User: The target is an HTH cro/C1-type domain-containing protein from Alphaproteobacteria: MSEAMIIDPERLVLVRKTRKIGRPKLAKLTGLSERAIARLEGALNAKGDVPLATVHRIAIALQVRPELLTGQLPFTMAALLPTEVPDCCSCGTCTAH

The starting antibody Fv, with its heavy and light chains each numbered sequentially, is: VH: EVQLEQSGAELMKPGASVKISCKATGYTSSRKFMEWIKQRPGHSLEWIGEISTSAGIAYYNEKVKGKVTFTADASSNTAYMQLSSLTSEDSAVYYCAREDDNIIYWGQGTTLTVSS VL: DIELTQSPATLSVTPGDSVSLSCRASQSVSDLLHWYQQKSHESPRLLIKYADELVSGIPSRFSGSGSGTDFTLSINSVETEDFGVYFCQQFDDDPYTFGGGTKLDIK

The predicted pose of the binder on its target:
Amino acid sequence: MSEAMIIDPERLVLVRKTRKIGRPKLAKLTGLSERAIARLEGALNAKGDVPLATVHRIAIALQVRPELLTGQLPFTMAALLPTEVPDCCSCGTCTAH
Amino acid sequence: EVQLEQSGAELMKPGASVKISCKATGYTSSRKFMEWIKQRPGHSLEWIGEISTSAGIAYYNEKVKGKVTFTADASSNTAYMQLSSLTSEDSAVYYCAREDDNIIYWGQGTTLTVSS
Amino acid sequence: DIELTQSPATLSVTPGDSVSLSCRASQSVSDLLHWYQQKSHESPRLLIKYADELVSGIPSRFSGSGSGTDFTLSINSVETEDFGVYFCQQFDDDPYTFGGGTKLDIK
Repeated sequence: MSEAMIIDPERLVLVRKTRKIGRPKLAKLTGLSERAIARLEGALNAKGDVPLATVHRIAIALQVRPELLTGQLPFTMAALLPTEVPDCCSCGTCTAH
Repeated sequence: EVQLEQSGAELMKPGASVKISCKATGYTSSRKFMEWIKQRPGHSLEWIGEISTSAGIAYYNEKVKGKVTFTADASSNTAYMQLSSLTSEDSAVYYCAREDDNIIYWGQGTTLTVSS
Repeated sequence: DIELTQSPATLSVTPGDSVSLSCRASQSVSDLLHWYQQKSHESPRLLIKYADELVSGIPSRFSGSGSGTDFTLSINSVETEDFGVYFCQQFDDDPYTFGGGTKLDIK
């Protein structure tokens, strides 16, 4: 589950600002540093390459599908509607017991 | 390499409106926000807000809400800032700026003078 | 809003002197702080990103340090081309804010 994914920096900014969340709050919600978030948003030589688990944590915090952040889904107003993203207990598997 | 070219200086009367343009040339790799910054003579820089030129979504400093409107024309890579109900407090140099990759690019500035 | 206080307001020096400029934030901004130089009648120019990272193409006599609330820009052996105004900017939280500037003048 350590596959690297590429976050679209503009999408990350747009979603975060749509939720009216500053970088300090997103950092608290994701466990990332404020610098890491700024770099993911394309600030000065940043790369969007992160572990899949990190993409999932950001998607939960921002209430969007992870695929919206990576560019696999179209950027539409419907995709921006808050959505519940299940916690990844073993990346792709959630027990029902 | 990105270059930002702004429209020319404006001399306006109180109560009027003005629209300042900022045209980007060159290709950018990822980020498509245009920042707008105000600088009054002898004062520091003030962030006015930003617009995503691809999505047309604007974010404003609360202090300028109702004064400023951002628009963008993606086909011409041009962002616009309109200031309404001008007062002498709006006299300033206005900059557009865009972060791209490892660099922050600035326009040359547009001087706005509001006088009766 | 996060307030950035720069000191001194003006610093008069002779070319060859070494100087330090202070920027203090009203609350922690982590290391999300940039330093700019603005010469008369010009647009600002980015010198230091993320408090201490020198921007490519900027002379190595410039350096930055600090994190949290206290930041310093240092210029070793000031040259005549360095005179102008220096601003710090935080980009940790909206609205982004700038310090009041330090003017570096020739003595």

Reply: Every structure and binding outcome here is predicted by computation, and none is measured.

User: For the first round, should light Y50R be considered a gain-of-binding variant?

Reply: No, it is predicted to lose binding by a wide margin. Light Tyr50, in CDR-L2, lies against target Arg35, Arg39 and Leu44 and hydrogen-bonds to the backbone of target Ala43. With arginine there, no reliable pose emerges. The likely trouble is the loss of the aromatic ring, compounded by a positive charge beside two target arginines. The starting design remains the running best.

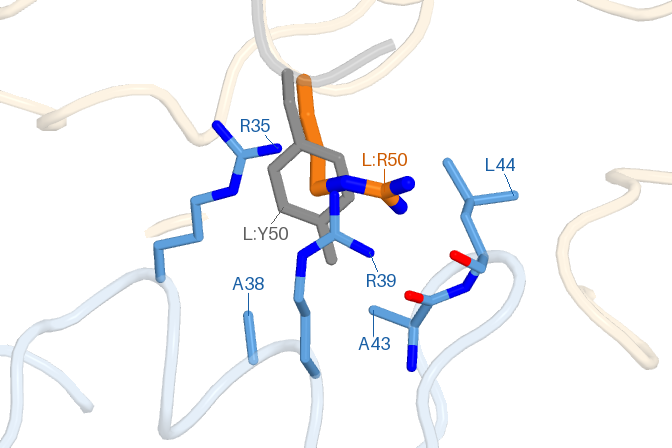
Light Y50R is overlaid on the earlier pose near target Arg35, Arg39 and Leu44, with the old side chain gray, the new one orange and target residues blue. Each close-up shows one of several predicted models, with close polar atoms joined by dashes; the text counts only contacts that most of the models share.

User: Does light K49R reduce how well the binder holds onto the target?

Reply: No, the modelled hold is about the same. Light Lys49, a framework residue, rests against target Leu44, which arginine only grazes. Elsewhere, hydrogen bonds to target Asn45 and Lys17 appear while heavy-chain contacts with target Leu14 and Leu44 disappear, so gains and losses may cancel. The replacement is not kept.

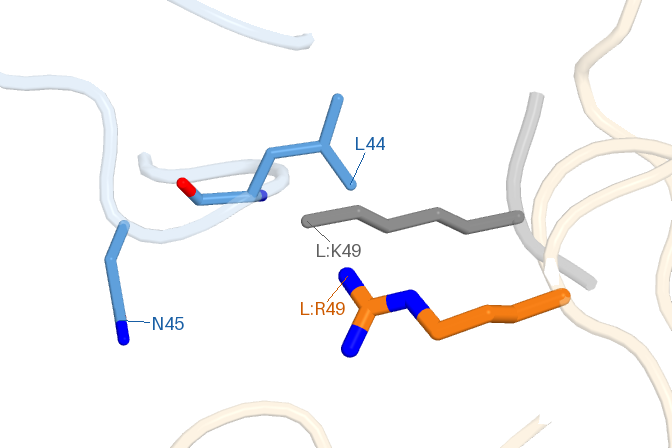
Light K49R is shown with target Leu44 and Asn45.

User: After light D94Q, how well does this binder bind?

Reply: Far less well, according to the prediction. Light Asp94, in CDR-L3, forms a salt bridge with target Lys17, and the glutamine variant cannot be placed on the target with confidence. Glutamine can hydrogen-bond but is longer and uncharged, which suggests that the charge pairing matters. The aspartate stays.

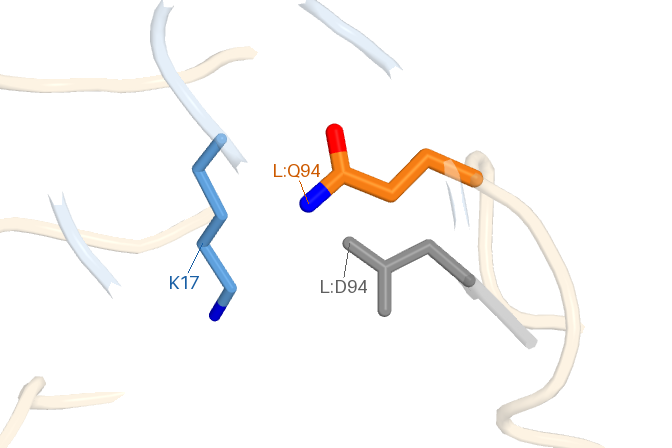
Light D94Q is shown with target Lys17.

User: Briefly: light Y50Q/D93M and binding?

Reply: The pair severely impairs predicted binding. Glutamine removes the light Tyr50 ring from target Arg35, Arg39 and Leu44, while methionine replaces light Asp93, which sits against target Pro24 in the starting design. The resulting pose is too uncertain to read. Losing the ring would fit the first round too, but the methionine may share the blame. Neither replacement is kept.

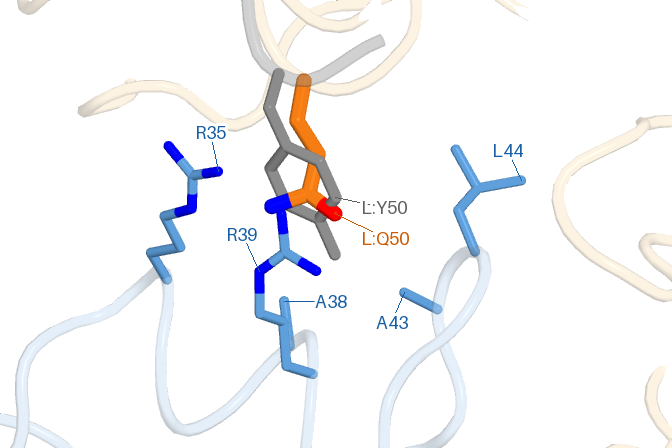
Light Y50Q is overlaid on the earlier pose near target Arg35, Arg39 and Leu44.

User: Tell me what light K49F does to affinity for the target.

Reply: It leaves computed affinity essentially unchanged. Phenylalanine leans on target Leu44 as lysine does, although heavy Glu99 loses its hydrogen bond to that residue's backbone and light Glu53 loses its salt bridge to target Arg39. With lysine, arginine and phenylalanine faring alike, this framework position seems tolerant of large side chains, charged or not. The running best keeps lysine.

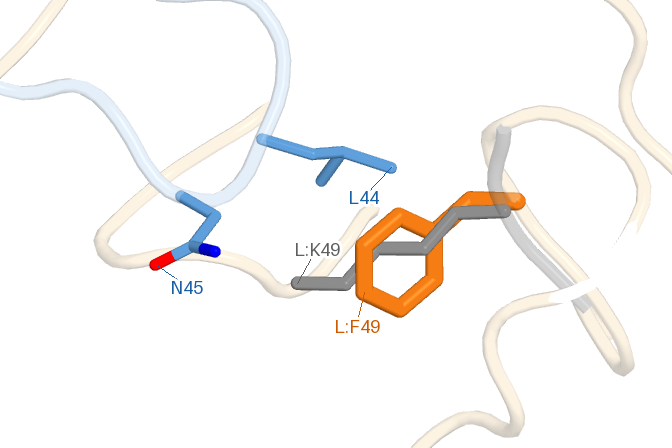
Light K49F is shown beside target Leu44 and Asn45.

User: How does light V29R alter the way the binder recognises the target?

Reply: Predicted recognition worsens greatly. Light Val29, in CDR-L1, only brushes target Glu34, yet the arginine variant has no dependable pose. So slight a contact does not explain the loss. Valine may help shape the loop in a way that a long, charged side chain cannot, and it stays.

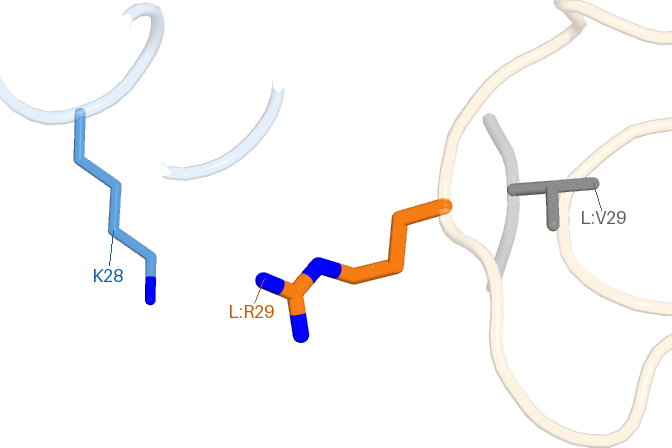
Light V29R is overlaid on the earlier pose near target Lys28.

User: Should heavy Y59F/E99Y be considered a gain-of-binding variant?

Reply: Yes, it is predicted to gain binding. In CDR-H2, heavy Phe59 keeps the tyrosine's packing against target Leu14 and Lys17 but gives up its hydrogen bond to the Leu14 backbone. In CDR-H3, heavy Glu99 contacts target Ala43 and Leu44 and hydrogen-bonds to the latter's backbone, whereas tyrosine only skims Ala43. Light Phe91 also comes to rest on that alanine.

These contacts do not clearly explain the gain, though less polar side chains may be easier to bury. Neither replacement can be credited alone, and both enter the new running best.

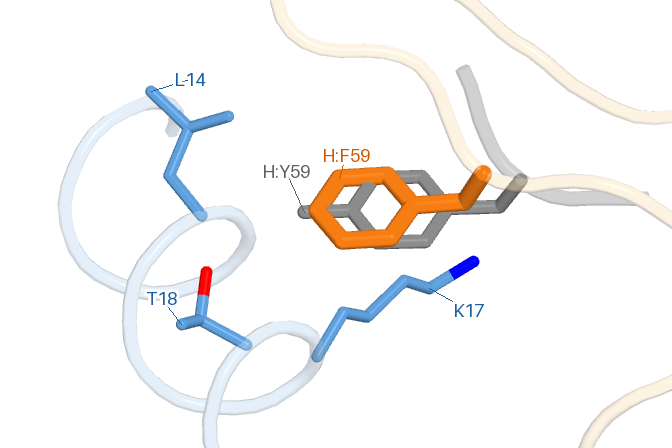
Heavy Y59F is shown with target Leu14, Lys17 and Thr18.

User: Does light S30D reduce the binder's hold on the target?

Reply: No, the expected hold is much like that of the running best. Light Ser30, in CDR-L1, touches target Glu34, and aspartate keeps that contact while bringing two negative charges close. Light Asp93 gains packing on target Pro24, and light Asp31 loses packing on target Arg35. Any repulsion appears small or offset, and serine stays.

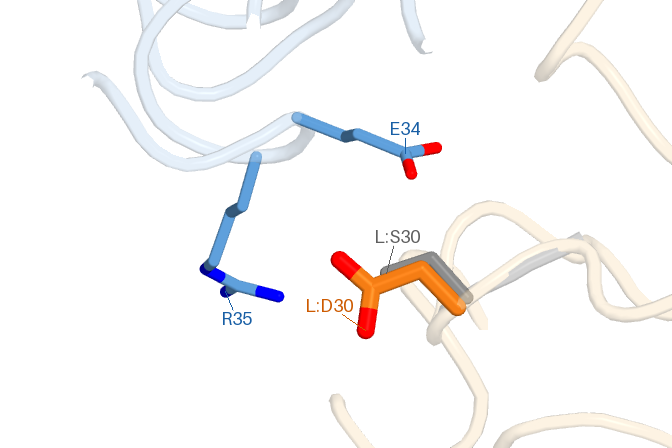
Light S30D is shown with target Glu34 and Arg35.

User: After light Y96I, how well does the antibody bind?

Reply: It is expected to bind better than before. In the running best, light Tyr96 of CDR-L3 hydrogen-bonds to target Lys17, while isoleucine makes no consistent target contact. However, heavy Asp101 gains a backbone-to-backbone hydrogen bond with target Asn45, and light Asp93 settles against target Pro24. The benefit may therefore be indirect, with the smaller side chain letting neighbouring loops adjust. Light Y96I is carried forward.

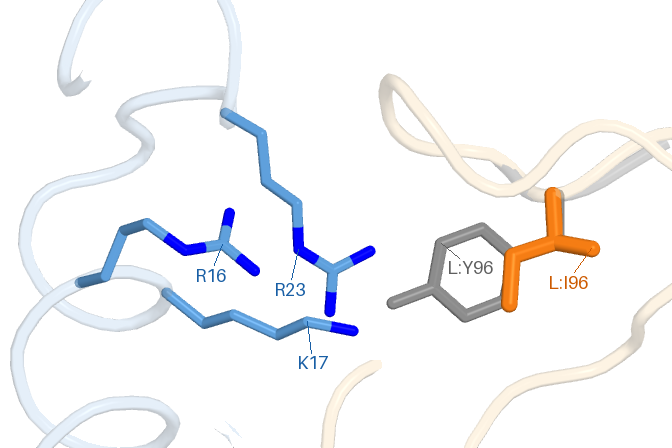
Light Y96I is shown with target Arg16, Lys17 and Arg23.

User: Briefly: light D92L and binding?

Reply: It improves predicted binding. Light Asp92, in CDR-L3, touches target Pro24 but holds its negative charge near target Glu34. Leucine packs against both, plausibly removing a repulsion while offering a nonpolar surface to the proline ring. Elsewhere, heavy Ile57 reaches target Met77, and light Lys49 and Glu53 engage target Asn45, though light Ser30 loses its packing on target Glu34. This becomes the running best.

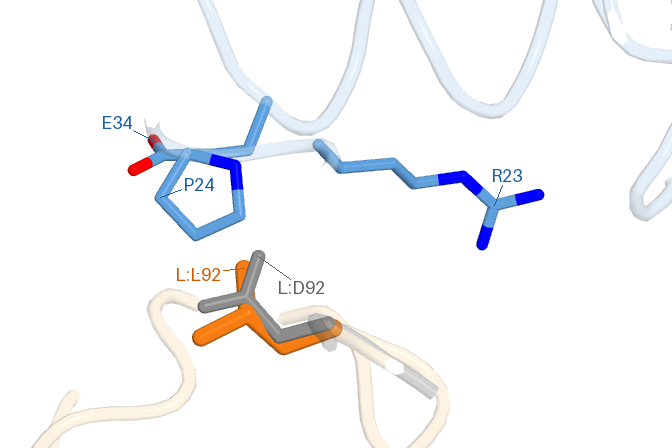
Light D92L is shown with target Arg23, Pro24 and Glu34.

User: Tell me what the reversal, light I96Y, does to affinity.

Reply: It leaves modelled affinity about where it is. Tyrosine restores the hydrogen bond to target Lys17 that isoleucine lacks, while light His34 loses its packing on target Leu44. The earlier advantage of isoleucine thus seems to depend on context, since it is not apparent with light Leu92 present. The running best keeps isoleucine.

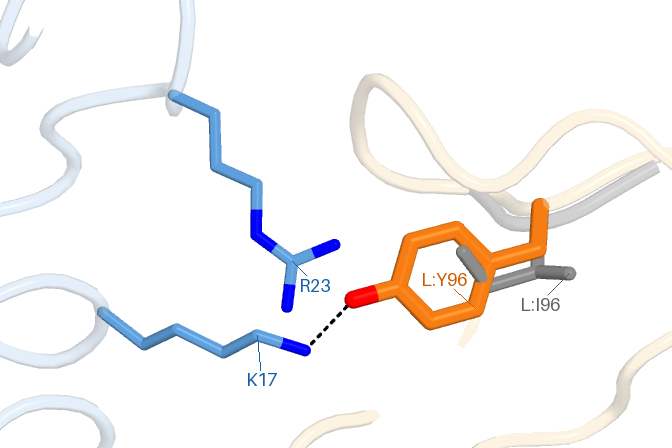
Light I96Y is shown with target Lys17 and Arg23.

User: How does heavy I103S alter recognition of the target?

Reply: Computed recognition is practically unchanged. Isoleucine and serine at this CDR-H3 position both make only glancing contact with target Leu44, which may be why a smaller, polar side chain is tolerated. Light His34 again slips off that leucine without evident cost. The replacement is not adopted.

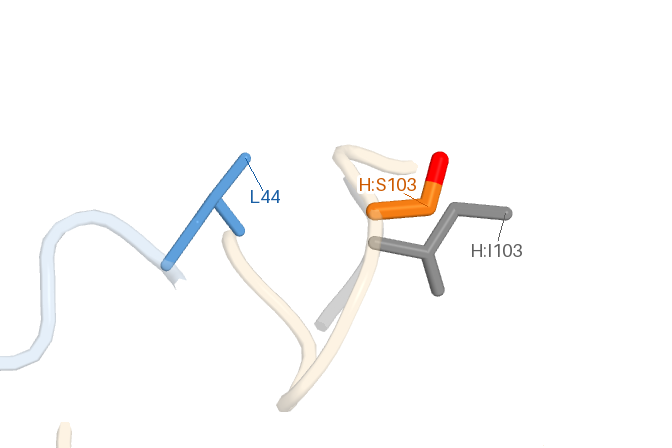
Heavy I103S is shown with target Leu44.

User: Should heavy I103S/light E53N be considered a gain-of-binding variant?

Reply: No, the predicted effect on binding is neutral. Heavy Ser103 grazes target Leu44, as isoleucine does. Light Glu53, in CDR-L2, makes a salt bridge with target Arg35 and a hydrogen bond to target Asn45, whereas asparagine retains only a faint contact with the latter. Light His34 also loses its packing on target Leu44. The contacts do not explain why these losses are tolerated, and neither replacement is kept.

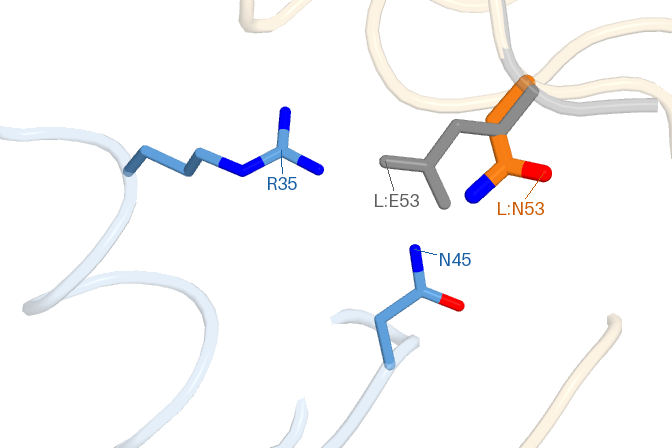
Light E53N, from the paired replacement, is shown with target Arg35 and Asn45.

User: Does light E53N alone reduce how well the binder holds on?

Reply: Yes, the modelled hold is reduced. The salt bridge to target Arg35 and the hydrogen bond to target Asn45 again vanish, leaving asparagine just brushing the arginine. Heavy Asp101 loses its backbone bond to target Asn45, and heavy Arg31 and Ile104 lose packing on target Gly42 and Leu44, respectively. New contacts from heavy Ser52 and Asn102 apparently do not compensate.

Glutamate seems useful and stays, but the neutral result alongside heavy I103S suggests that the cost of losing it depends on the surrounding residues.

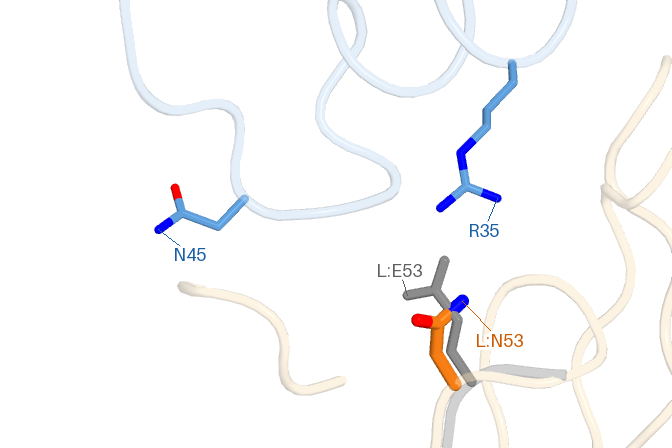
Light E53N alone is shown with target Arg35 and Asn45.

User: After heavy S30T, how well does this binder bind?

Reply: It is predicted to bind about as well as before. Heavy Ser30, in CDR-H1, lightly touches target Pro9 and Glu10, and threonine adds only an equally faint contact with target Asp8. Light His34 loses its packing on target Leu44. An extra methyl group seems to offer little at this edge of the interface, so serine stays.

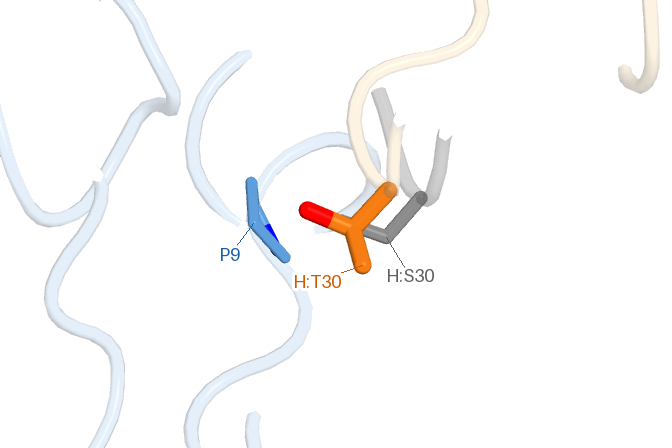
Heavy S30T is shown with target Pro9.

User: Briefly: heavy K32R and binding?

Reply: It has no appreciable effect on computed binding. Heavy Lys32, in CDR-H1, scarcely reaches target Glu10, while arginine lies against it and forms a salt bridge. Heavy Ser30 gains packing on target Pro9, and light His34 loses it on target Leu44. The new bridge may only repay the cost of stripping water from its charges. The replacement is not kept.

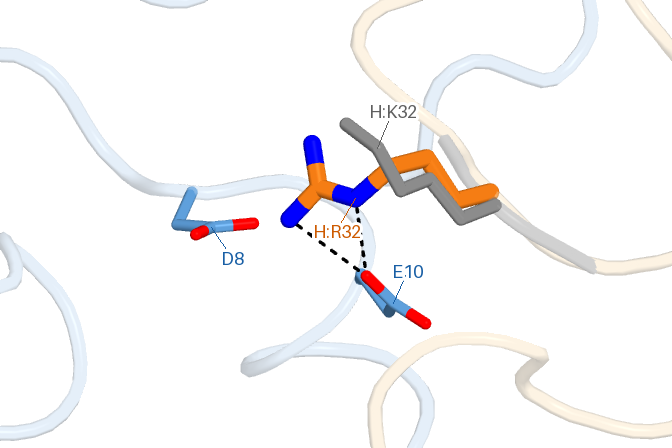
Heavy K32R is shown with target Asp8 and Glu10.

User: Which design is best overall?

Reply: The one carrying heavy Y59F/E99Y and light D92L/Y96I. It is predicted to bind far better than the start, with a confidently modelled interface. Its sequence is: VH: EVQLEQSGAELMKPGASVKISCKATGYTSSRKFMEWIKQRPGHSLEWIGEISTSAGIAFYNEKVKGKVTFTADASSNTAYMQLSSLTSEDSAVYYCARYDDNIIYWGQGTTLTVSS VL: DIELTQSPATLSVTPGDSVSLSCRASQSVSDLLHWYQQKSHESPRLLIKYADELVSGIPSRFSGSGSGTDFTLSINSVETEDFGVYFCQQFLDDPITFGGGTKLDIK

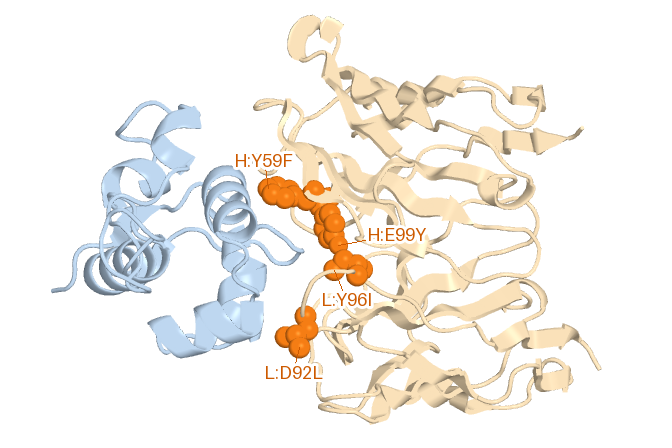
The whole final complex is shown with the target pale blue, the binder pale orange and the side chains that differ from the start as orange spheres.

User: What does this target want from a binder?

Reply: The predictions favor acidic side chains facing target Lys17 and Arg35. Light Asp94 and heavy Glu50 pair with the lysine, and light Asp31 and Glu53 with the arginine. The evidence is strongest for light Asp94 and mixed for light Glu53, while the other two are untested.

They also favor aromatic and nonpolar packing. Light Tyr50 spans target Arg35 and Leu44 while bonding to the nearby backbone, and light Leu92 suits target Pro24 and Glu34 better than aspartate does. Heavy Phe33, Ile57 and Phe59 cover target Leu14, and in the final design heavy Tyr99 rests on target Ala43 and Leu44, although heavy Y59F/E99Y is supported only as a pair. The small hydroxyl side chains of heavy Ser52 and Ser54 supply hydrogen bonds to target Glu10.

The predictions argue against removing the ring at light 50, neutralising light 94 or putting arginine at light 29. They give little reason to pursue extra contacts at heavy 30 or 32, where even a new salt bridge leaves modelled binding about the same.